# Designing a nanobody against an ArsR-type helix-turn-helix protein

The target is an HTH arsR-type domain-containing protein from Micrococcales.

Target sequence: MLREAFESTRDLFVAFGDRHRQDIVLVLADGADLTVREVAERIGLSRPATSHHLRILREAGLLGERREGRRTYYHPTFGAAFDLLTGLLRAVEETQGRPE

Starting nanobody, numbered sequentially along the chain: EVQLLESGGGLVQAGDSLRLSCAASGRTSSIIVMGWFRQAPGKEREFVAAIGWISGSAYYADSVKGRFTISRDNAKNTVYLQMNSLKPEDTAIYYCAAAPLFALKGIRDPDFYDYWGQGTQVTVSS

Co-folded model of the target and the binder:
Amino acid sequence: MLREAFESTRDLFVAFGDRHRQDIVLVLADGADLTVREVAERIGLSRPATSHHLRILREAGLLGERREGRRTYYHPTFGAAFDLLTGLLRAVEETQGRPE
Amino acid sequence: EVQLLESGGGLVQAGDSLRLSCAASGRTSSIIVMGWFRQAPGKEREFVAAIGWISGSAYYADSVKGRFTISRDNAKNTVYLQMNSLKPEDTAIYYCAAAPLFALKGIRDPDFYDYWGQGTQVTVSS
């Protein structure tokens, strides 16, 4: 249980452990749907570097994407992160005997 | 232990809707994700939909996106699968599943889930 909970959250911590990806999450946390270009402009990175970070964040469950015609827009999806972190905290509680 | 009880299956015609229910009992506070899988005759069990128990975030197989909706009712410890625009290809035994751990990459894998219902038959005639 606890080992599996850490394994399940590893990608989340890796995704948040990068300063540029933290900046991306902050930019998107205001509820804006942004393209790769718009994100890149706001954080001051090239489009290829920004696209790389967005993929890592999306794969970790922190971002969703929506296609509109030819453009792809990104938005925060913190629900999966909440479920992952809650599972870790409950696994820790179970090993320590803490109530819910 | 967690016990899961499905209901709501039946025989319908193509284009009809059905709503499946899955009631959880026992140590339900340990559940972090619930989902639905289905198995047609001669095929392997396949992922249909899942929902994060805390956040309510929903995940779907591509074949059902836009037609099926998963939801939950925390007060009743129950998950629902609203199935609209049913097709003969949706014919299967539908299984409710639950897990004490959420892992986005494992949510579609039957081996990730610890608890299973006995299944409810959905038959869609053309």

All structures here were computed, and the effect of each mutation was inferred from a prediction rather than measured.

## The CDR1 and CDR2 side of the interface

S29E, in the nanobody's CDR1, was predicted to impair binding. Ser29 had hydrogen-bonded through its backbone to the target's Arg90. The glutamate variant could not be placed reliably, leaving the cause unclear, and the starting design remained the incumbent, the best design so far.

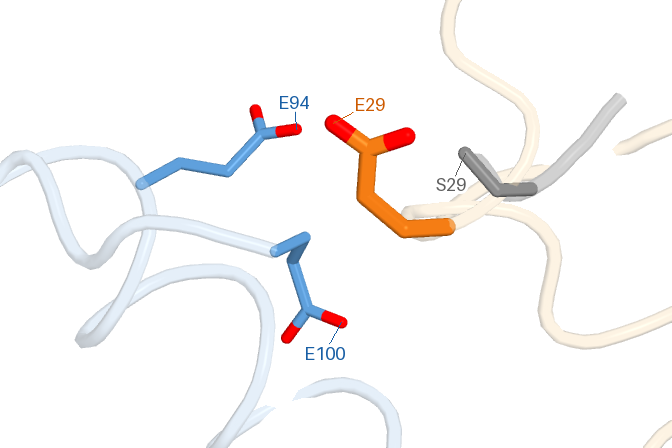
S29E near target Glu94 and Glu100, with the old side chain in gray, the new one in orange and target residues in blue. Dashes in these pictures mark polar contacts in a single prediction; only those that persist from model to model count as bonds in the text.

The predicted effect of I54Q, in CDR2, was positive. Glutamine preserved isoleucine's backbone hydrogen bond to target Asp83 and its contact with Thr86, while also reaching Phe82. The binder's Ile32 gained contact with Thr86 too. A longer, unbranched stem may follow this helix surface better. This variant became the incumbent.

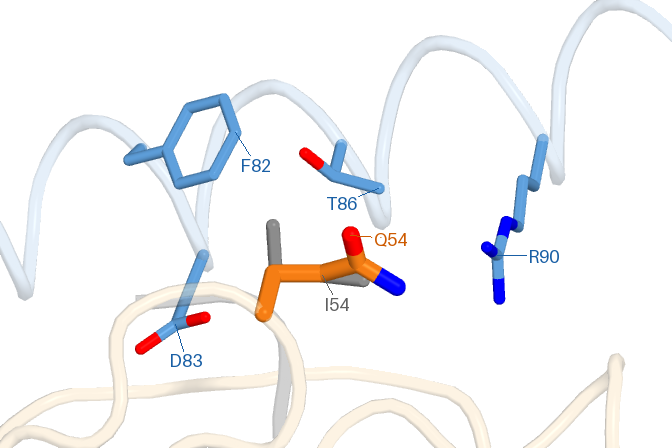
I54Q with target Phe82, Asp83, Thr86 and Arg90.

S57N, also in CDR2, was predicted to destabilize the complex severely. Ser57 only grazed target Gly79, and the asparagine variant had no dependable binding geometry. There may be little room here for a larger residue.

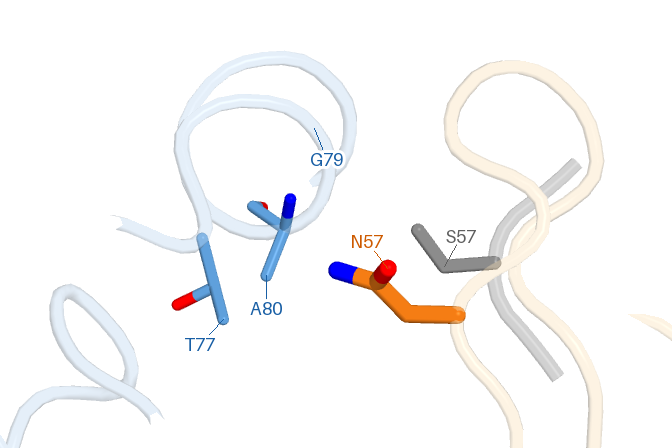
S57N beside target Thr77, Gly79 and Ala80.

In CDR1, I32W was expected to enhance affinity. Isoleucine had rested against target Asp83, Thr86, Gly87 and Arg90. Tryptophan still covered Thr86, Gly87 and Arg90, and added hydrogen bonds to Thr86 and the Asp83 backbone. Glycine leaves a helix surface open, which plausibly suits a broad ring with a hydrogen-bond donor.

Nearby, binder Ser55 gained contact with target Phe82, and Pro100 made a backbone hydrogen bond to Arg90. The binder lost Ser29's bond to Arg90, Gln54's contact with Thr86 and a salt bridge from its Arg27 to target Glu94. I32W was carried forward.

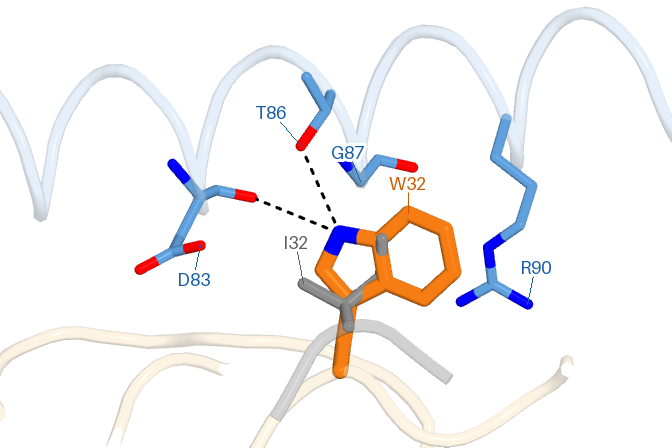
I32W with target Asp83, Thr86, Gly87 and Arg90.

## CDR3 and the neighboring CDR2 loop

L104F, in CDR3, was predicted to stabilize the complex substantially. Where leucine had touched target Ala60, phenylalanine spread across Glu59, Ala60, Gly61 and Ala80. The binder's Tyr59 also gained a hydrogen bond to the Ala80 backbone. A flat ring probably fits well over these mostly small residues, where a helix gives way to a loop. The mutation joined I54Q and I32W in the incumbent.

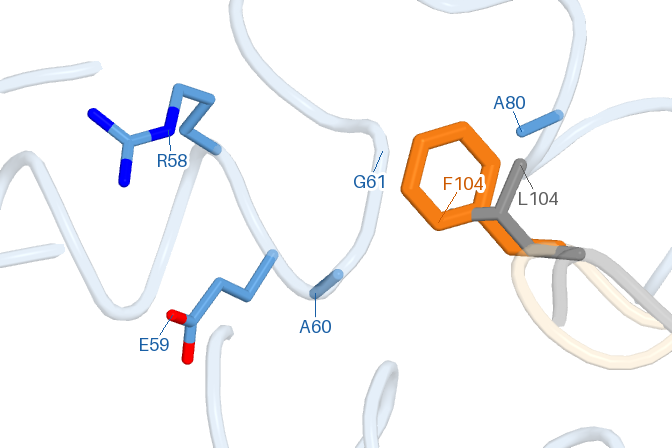
L104F with target Arg58, Glu59, Ala60, Gly61 and Ala80.

For W53K, in CDR2, the predicted effect was strongly negative. Trp53 had only brushed target Asp83, and although lysine could in principle pair with that acid, no convincing complex emerged. The tryptophan may support the loop's shape, since its target contact explains little.

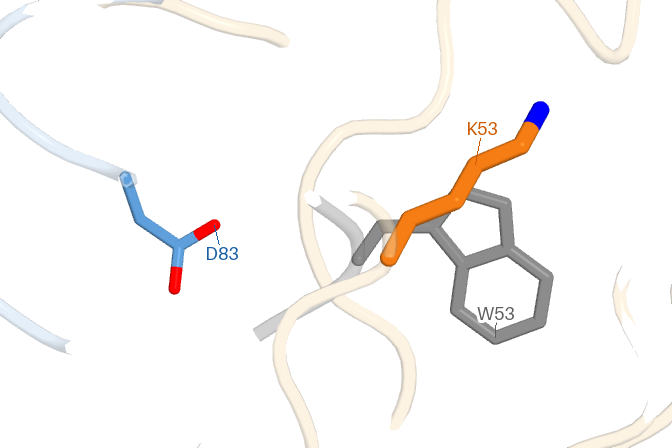
W53K laid onto the incumbent's pose, near target Asp83.

L101I left predicted binding essentially unchanged. In CDR3, leucine lay against target Met1, Glu4, Ala5 and Gly87. Isoleucine retained Glu4 and Ala5, while binder Phe102 picked up a backbone hydrogen bond to target Ser8. Either aliphatic shape seemed acceptable, and the incumbent kept leucine.

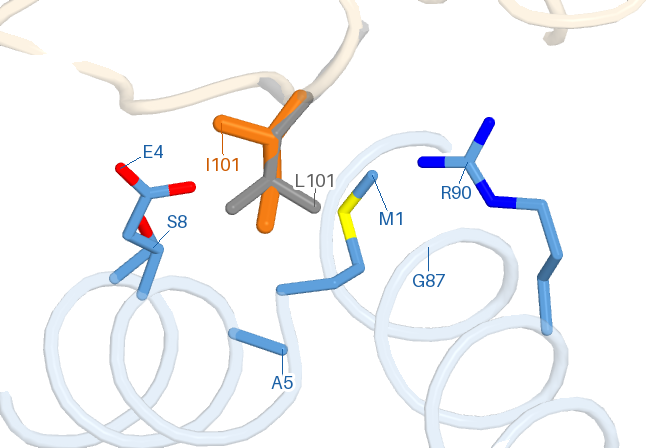
L101I with target Met1, Glu4, Ala5, Ser8, Gly87 and Arg90.

F104W was predicted to be about neutral. Like phenylalanine, tryptophan covered target Ala60, Gly61 and Ala80, but it met Glu59 through a hydrogen bond to that residue's backbone. The patch apparently accepts either aromatic ring, with no clear reward for the extra bond. Phe104 stayed.

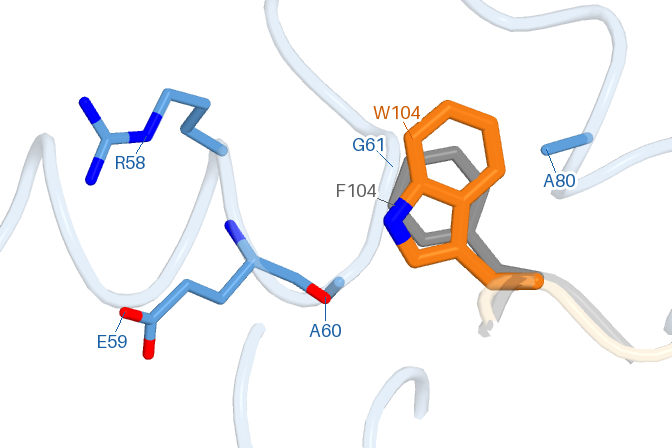
F104W with target Arg58, Glu59, Ala60, Gly61 and Ala80.

Back in CDR2, S55R was expected to reduce affinity sharply. Serine had nestled against target Gly79 and Phe82 and hydrogen-bonded to Asp83 through both backbone and side chain. Arginine kept only the Phe82 contact.

The surroundings shifted as well: binder Ser57 settled against Gly79, and Tyr59 leaned on Ala80 and bonded to Asp83. Meanwhile the binder's Ser30 lost its bond to Arg90, Trp32 its bond to Thr86, and Gln54 its contact with Phe82. Arginine's bulk likely disrupted a close fit that opposite charge could not replace.

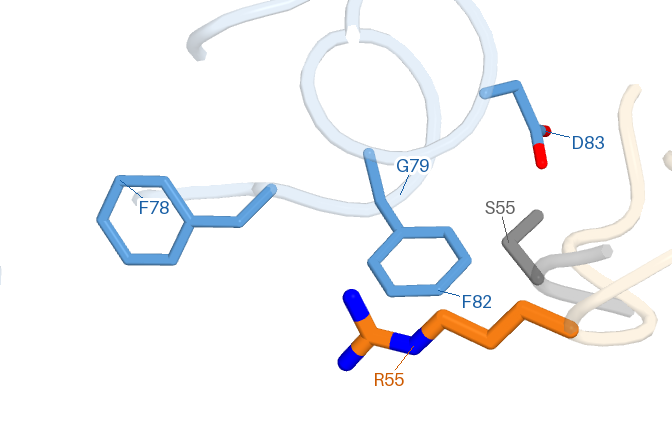
S55R with target Phe78, Gly79, Phe82 and Asp83.

F104P was predicted to impair binding badly, and its docking was uncertain. Proline cannot reproduce phenylalanine's reach across target Glu59, Ala60, Gly61 and Ala80, and its constrained backbone may also have distorted CDR3.

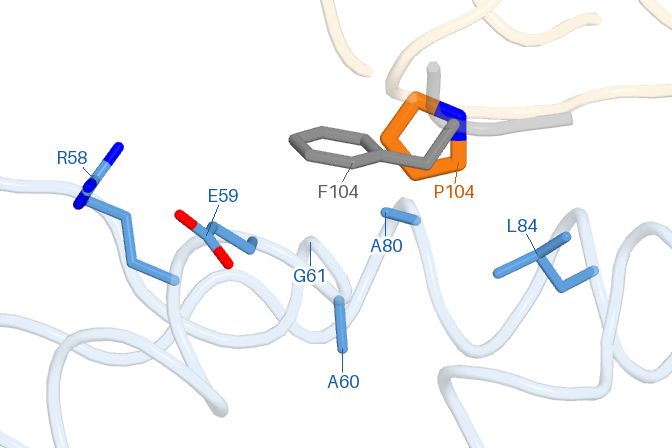
F104P with target Arg58, Glu59, Ala60, Gly61, Ala80 and Leu84.

A large predicted loss of stability followed L101E. No trustworthy pose replaced the one in which leucine met target Met1, Glu4, Ala5 and Gly87. Given that isoleucine was tolerated, the likely problem was a negative charge in a largely nonpolar spot beside Glu4.

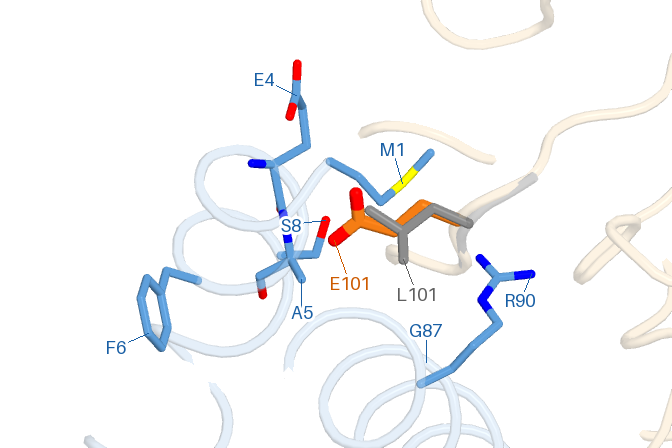
L101E laid onto the incumbent's pose, with target Met1, Glu4, Ala5, Phe6, Ser8, Gly87 and Arg90.

## Around the target's Arg90, Glu59 and Leu84

S30R, in CDR1, made no appreciable difference to predicted affinity. Serine's backbone hydrogen bond to target Arg90 gave way to glancing contacts with Arg90 and Glu94. That bond therefore seemed dispensable, though the incumbent retained Ser30.

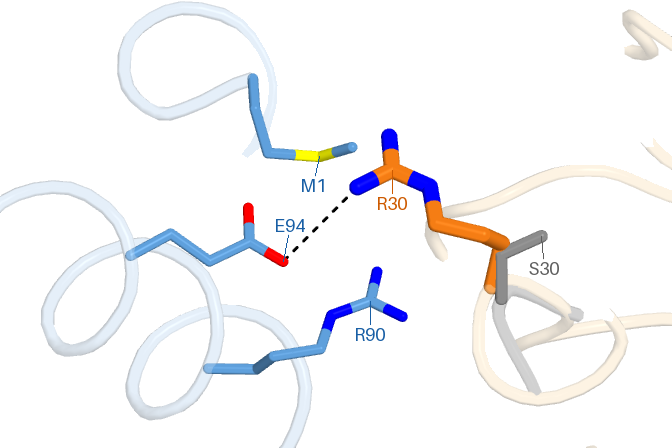
S30R near target Met1, Arg90 and Glu94.

K105Y, in CDR3, was predicted to destabilize the complex markedly. Lys105, which formed a salt bridge with target Asp11 in the starting design, now lay against Glu59. Tyrosine hydrogen-bonded to the Glu59 backbone, but the binder's Phe104 lost contact with Glu59 and Ala60. The new bond probably could not compensate for unseating that ring and removing a positive charge beside an acid.

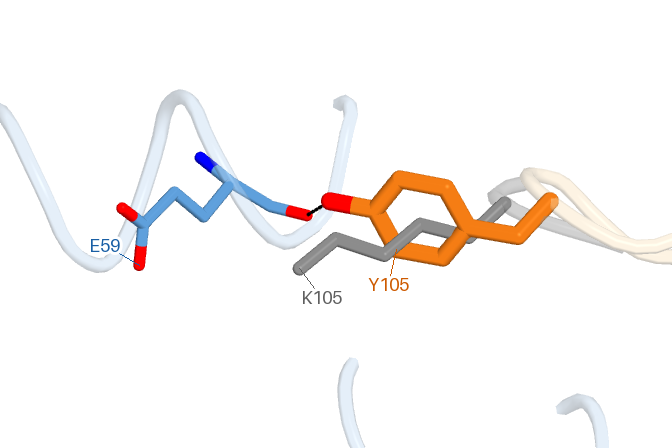
K105Y beside target Glu59.

The predicted effect of F102M was heavily unfavorable. This CDR3 phenylalanine sat against target Ala80, Asp83 and Leu84, whereas the methionine variant could not be positioned with confidence. Both residues are hydrophobic, suggesting that the ring's shape and rigidity mattered.

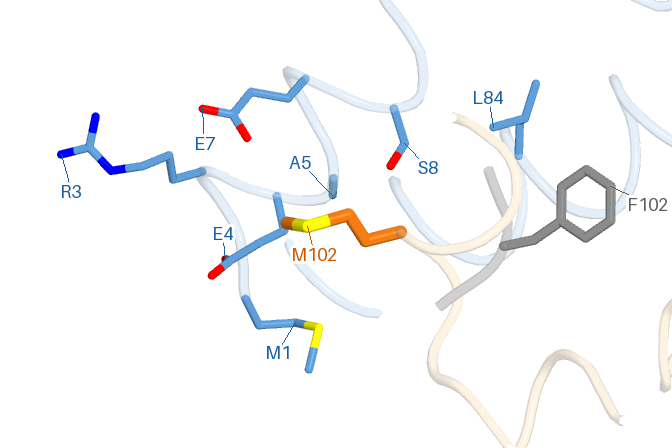
F102M laid onto the incumbent's pose, with target Met1, Arg3, Glu4, Ala5, Glu7, Ser8 and Leu84.

Next door, A103L was expected to weaken binding considerably. Alanine had just skimmed target Ser8 and Leu84, while leucine made fuller contact with Ser8. The contacts do not explain the loss, although crowding is possible.

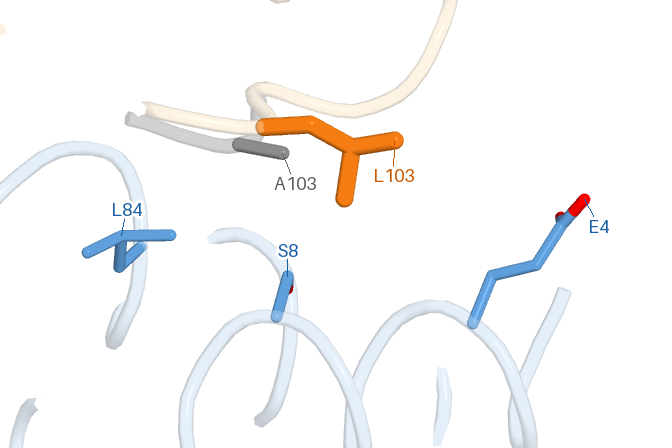
A103L with target Glu4, Ser8 and Leu84.

P100S, also in CDR3, had a strongly negative predicted effect. Proline had touched target Met1 and hydrogen-bonded through its backbone to Arg90, but with serine the complex was poorly defined. Serine offers the same backbone carbonyl, so the missing ingredient may have been proline's stiffness or nonpolar surface.

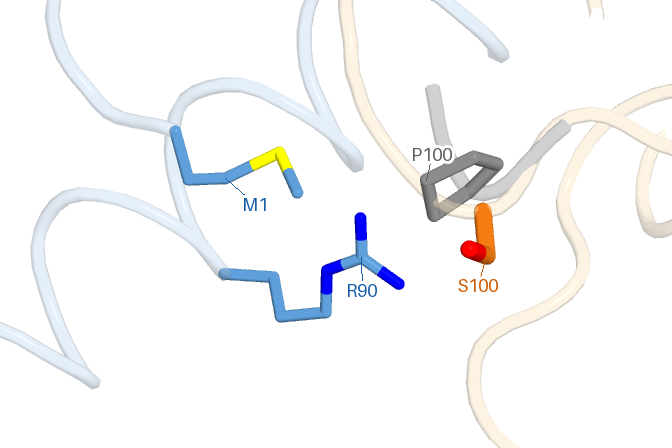
P100S laid onto the incumbent's pose, with target Met1 and Arg90.

## Along the target helix from Gly79 to Arg90

W32H was predicted to impair binding severely, with no reliable pose. Histidine can donate a hydrogen bond, but it is smaller and more polar than tryptophan. It probably could not cover target Thr86, Gly87 and Arg90 while reaching the Asp83 backbone. Even the original isoleucine had supplied a nonpolar surface here.

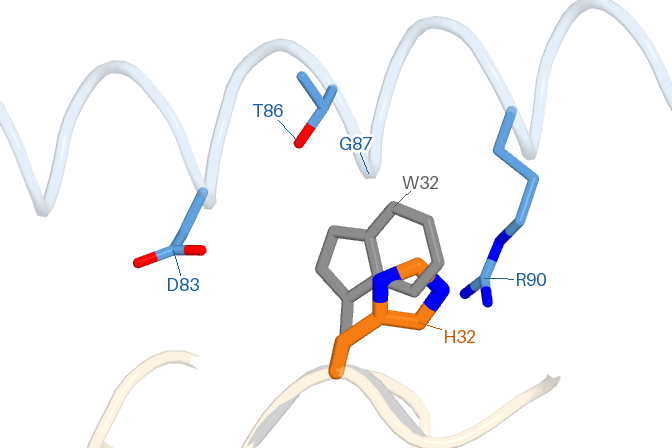
W32H laid onto the incumbent's pose, with target Asp83, Thr86, Gly87 and Arg90.

With S57R, expected affinity fell steeply. Serine's light touch on target Gly79 was replaced by an uncertain binding arrangement. As with asparagine, the result suggests that this CDR2 position needs to stay small, though the contacts alone cannot establish why.

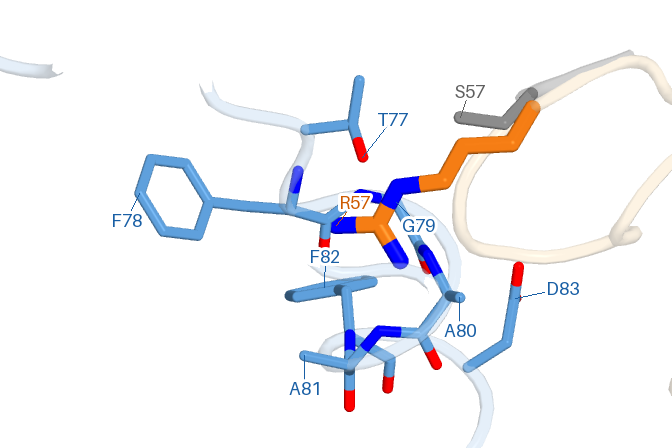
S57R laid onto the incumbent's pose, with target Thr77, Phe78, Gly79, Ala80, Ala81, Phe82 and Asp83.

Y59N, in CDR2, was predicted to be highly destabilizing. Tyrosine had hydrogen-bonded to the backbone of target Ala80, and the asparagine variant found no credible placement. Its side chain may be too short to bridge that distance.

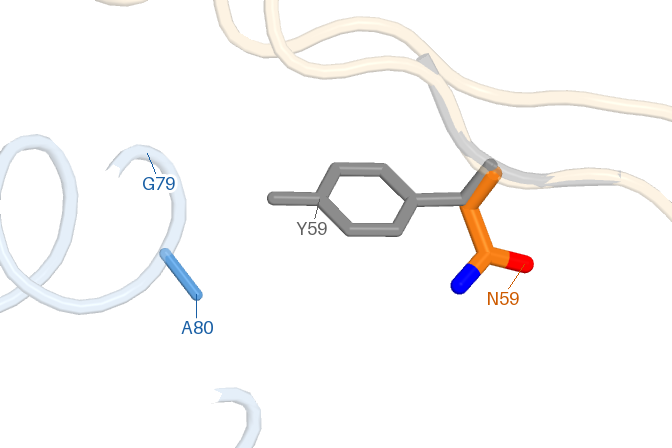
Y59N laid onto the incumbent's pose, with target Gly79 and Ala80.

## What the target wants from a binder

The best design carried I32W/I54Q/L104F. Its interface was modelled with confidence, and it was predicted to bind far better than the starting nanobody.

Final sequence: EVQLLESGGGLVQAGDSLRLSCAASGRTSSIWVMGWFRQAPGKEREFVAAIGWQSGSAYYADSVKGRFTISRDNAKNTVYLQMNSLKPEDTAIYYCAAAPLFAFKGIRDPDFYDYWGQGTQVTVSS

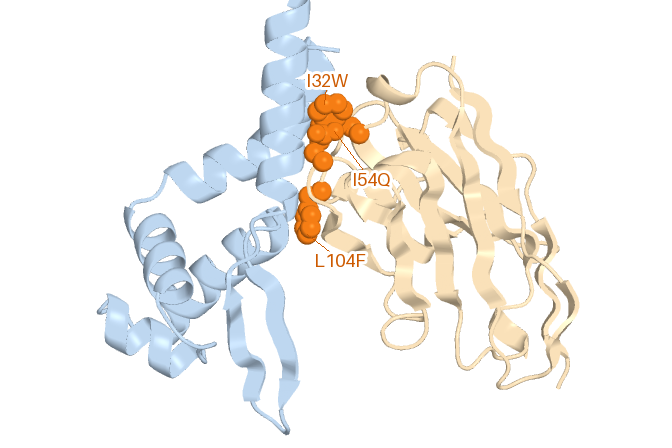
The final complex, with the target in pale blue, the binder in pale orange and side chains that differ from the start as orange spheres.

The predictions favor aromatic rings over the target's small residues: binder Trp32 across Gly87, Phe102 against Ala80 and Leu84, and phenylalanine or tryptophan at 104 over Ala60 and Gly61. Binder position 101 suits leucine or isoleucine against target Glu4 and Ala5, with Pro100 beside it.

On the polar side, they favor the binder's Gln54 and a compact Ser55 hydrogen-bonding to target Asp83, Tyr59 reaching the Ala80 backbone, and Lys105 beside Glu59.

They argue against enlarging binder positions 55, 57 and 103, placing glutamate at 29 or 101, putting tyrosine at 105, or trading the rings at 32, 53, 59, 102 and 104 for the smaller or more flexible residues tried. Across these models, a close fit appeared to count for more than an added charge or an isolated hydrogen bond.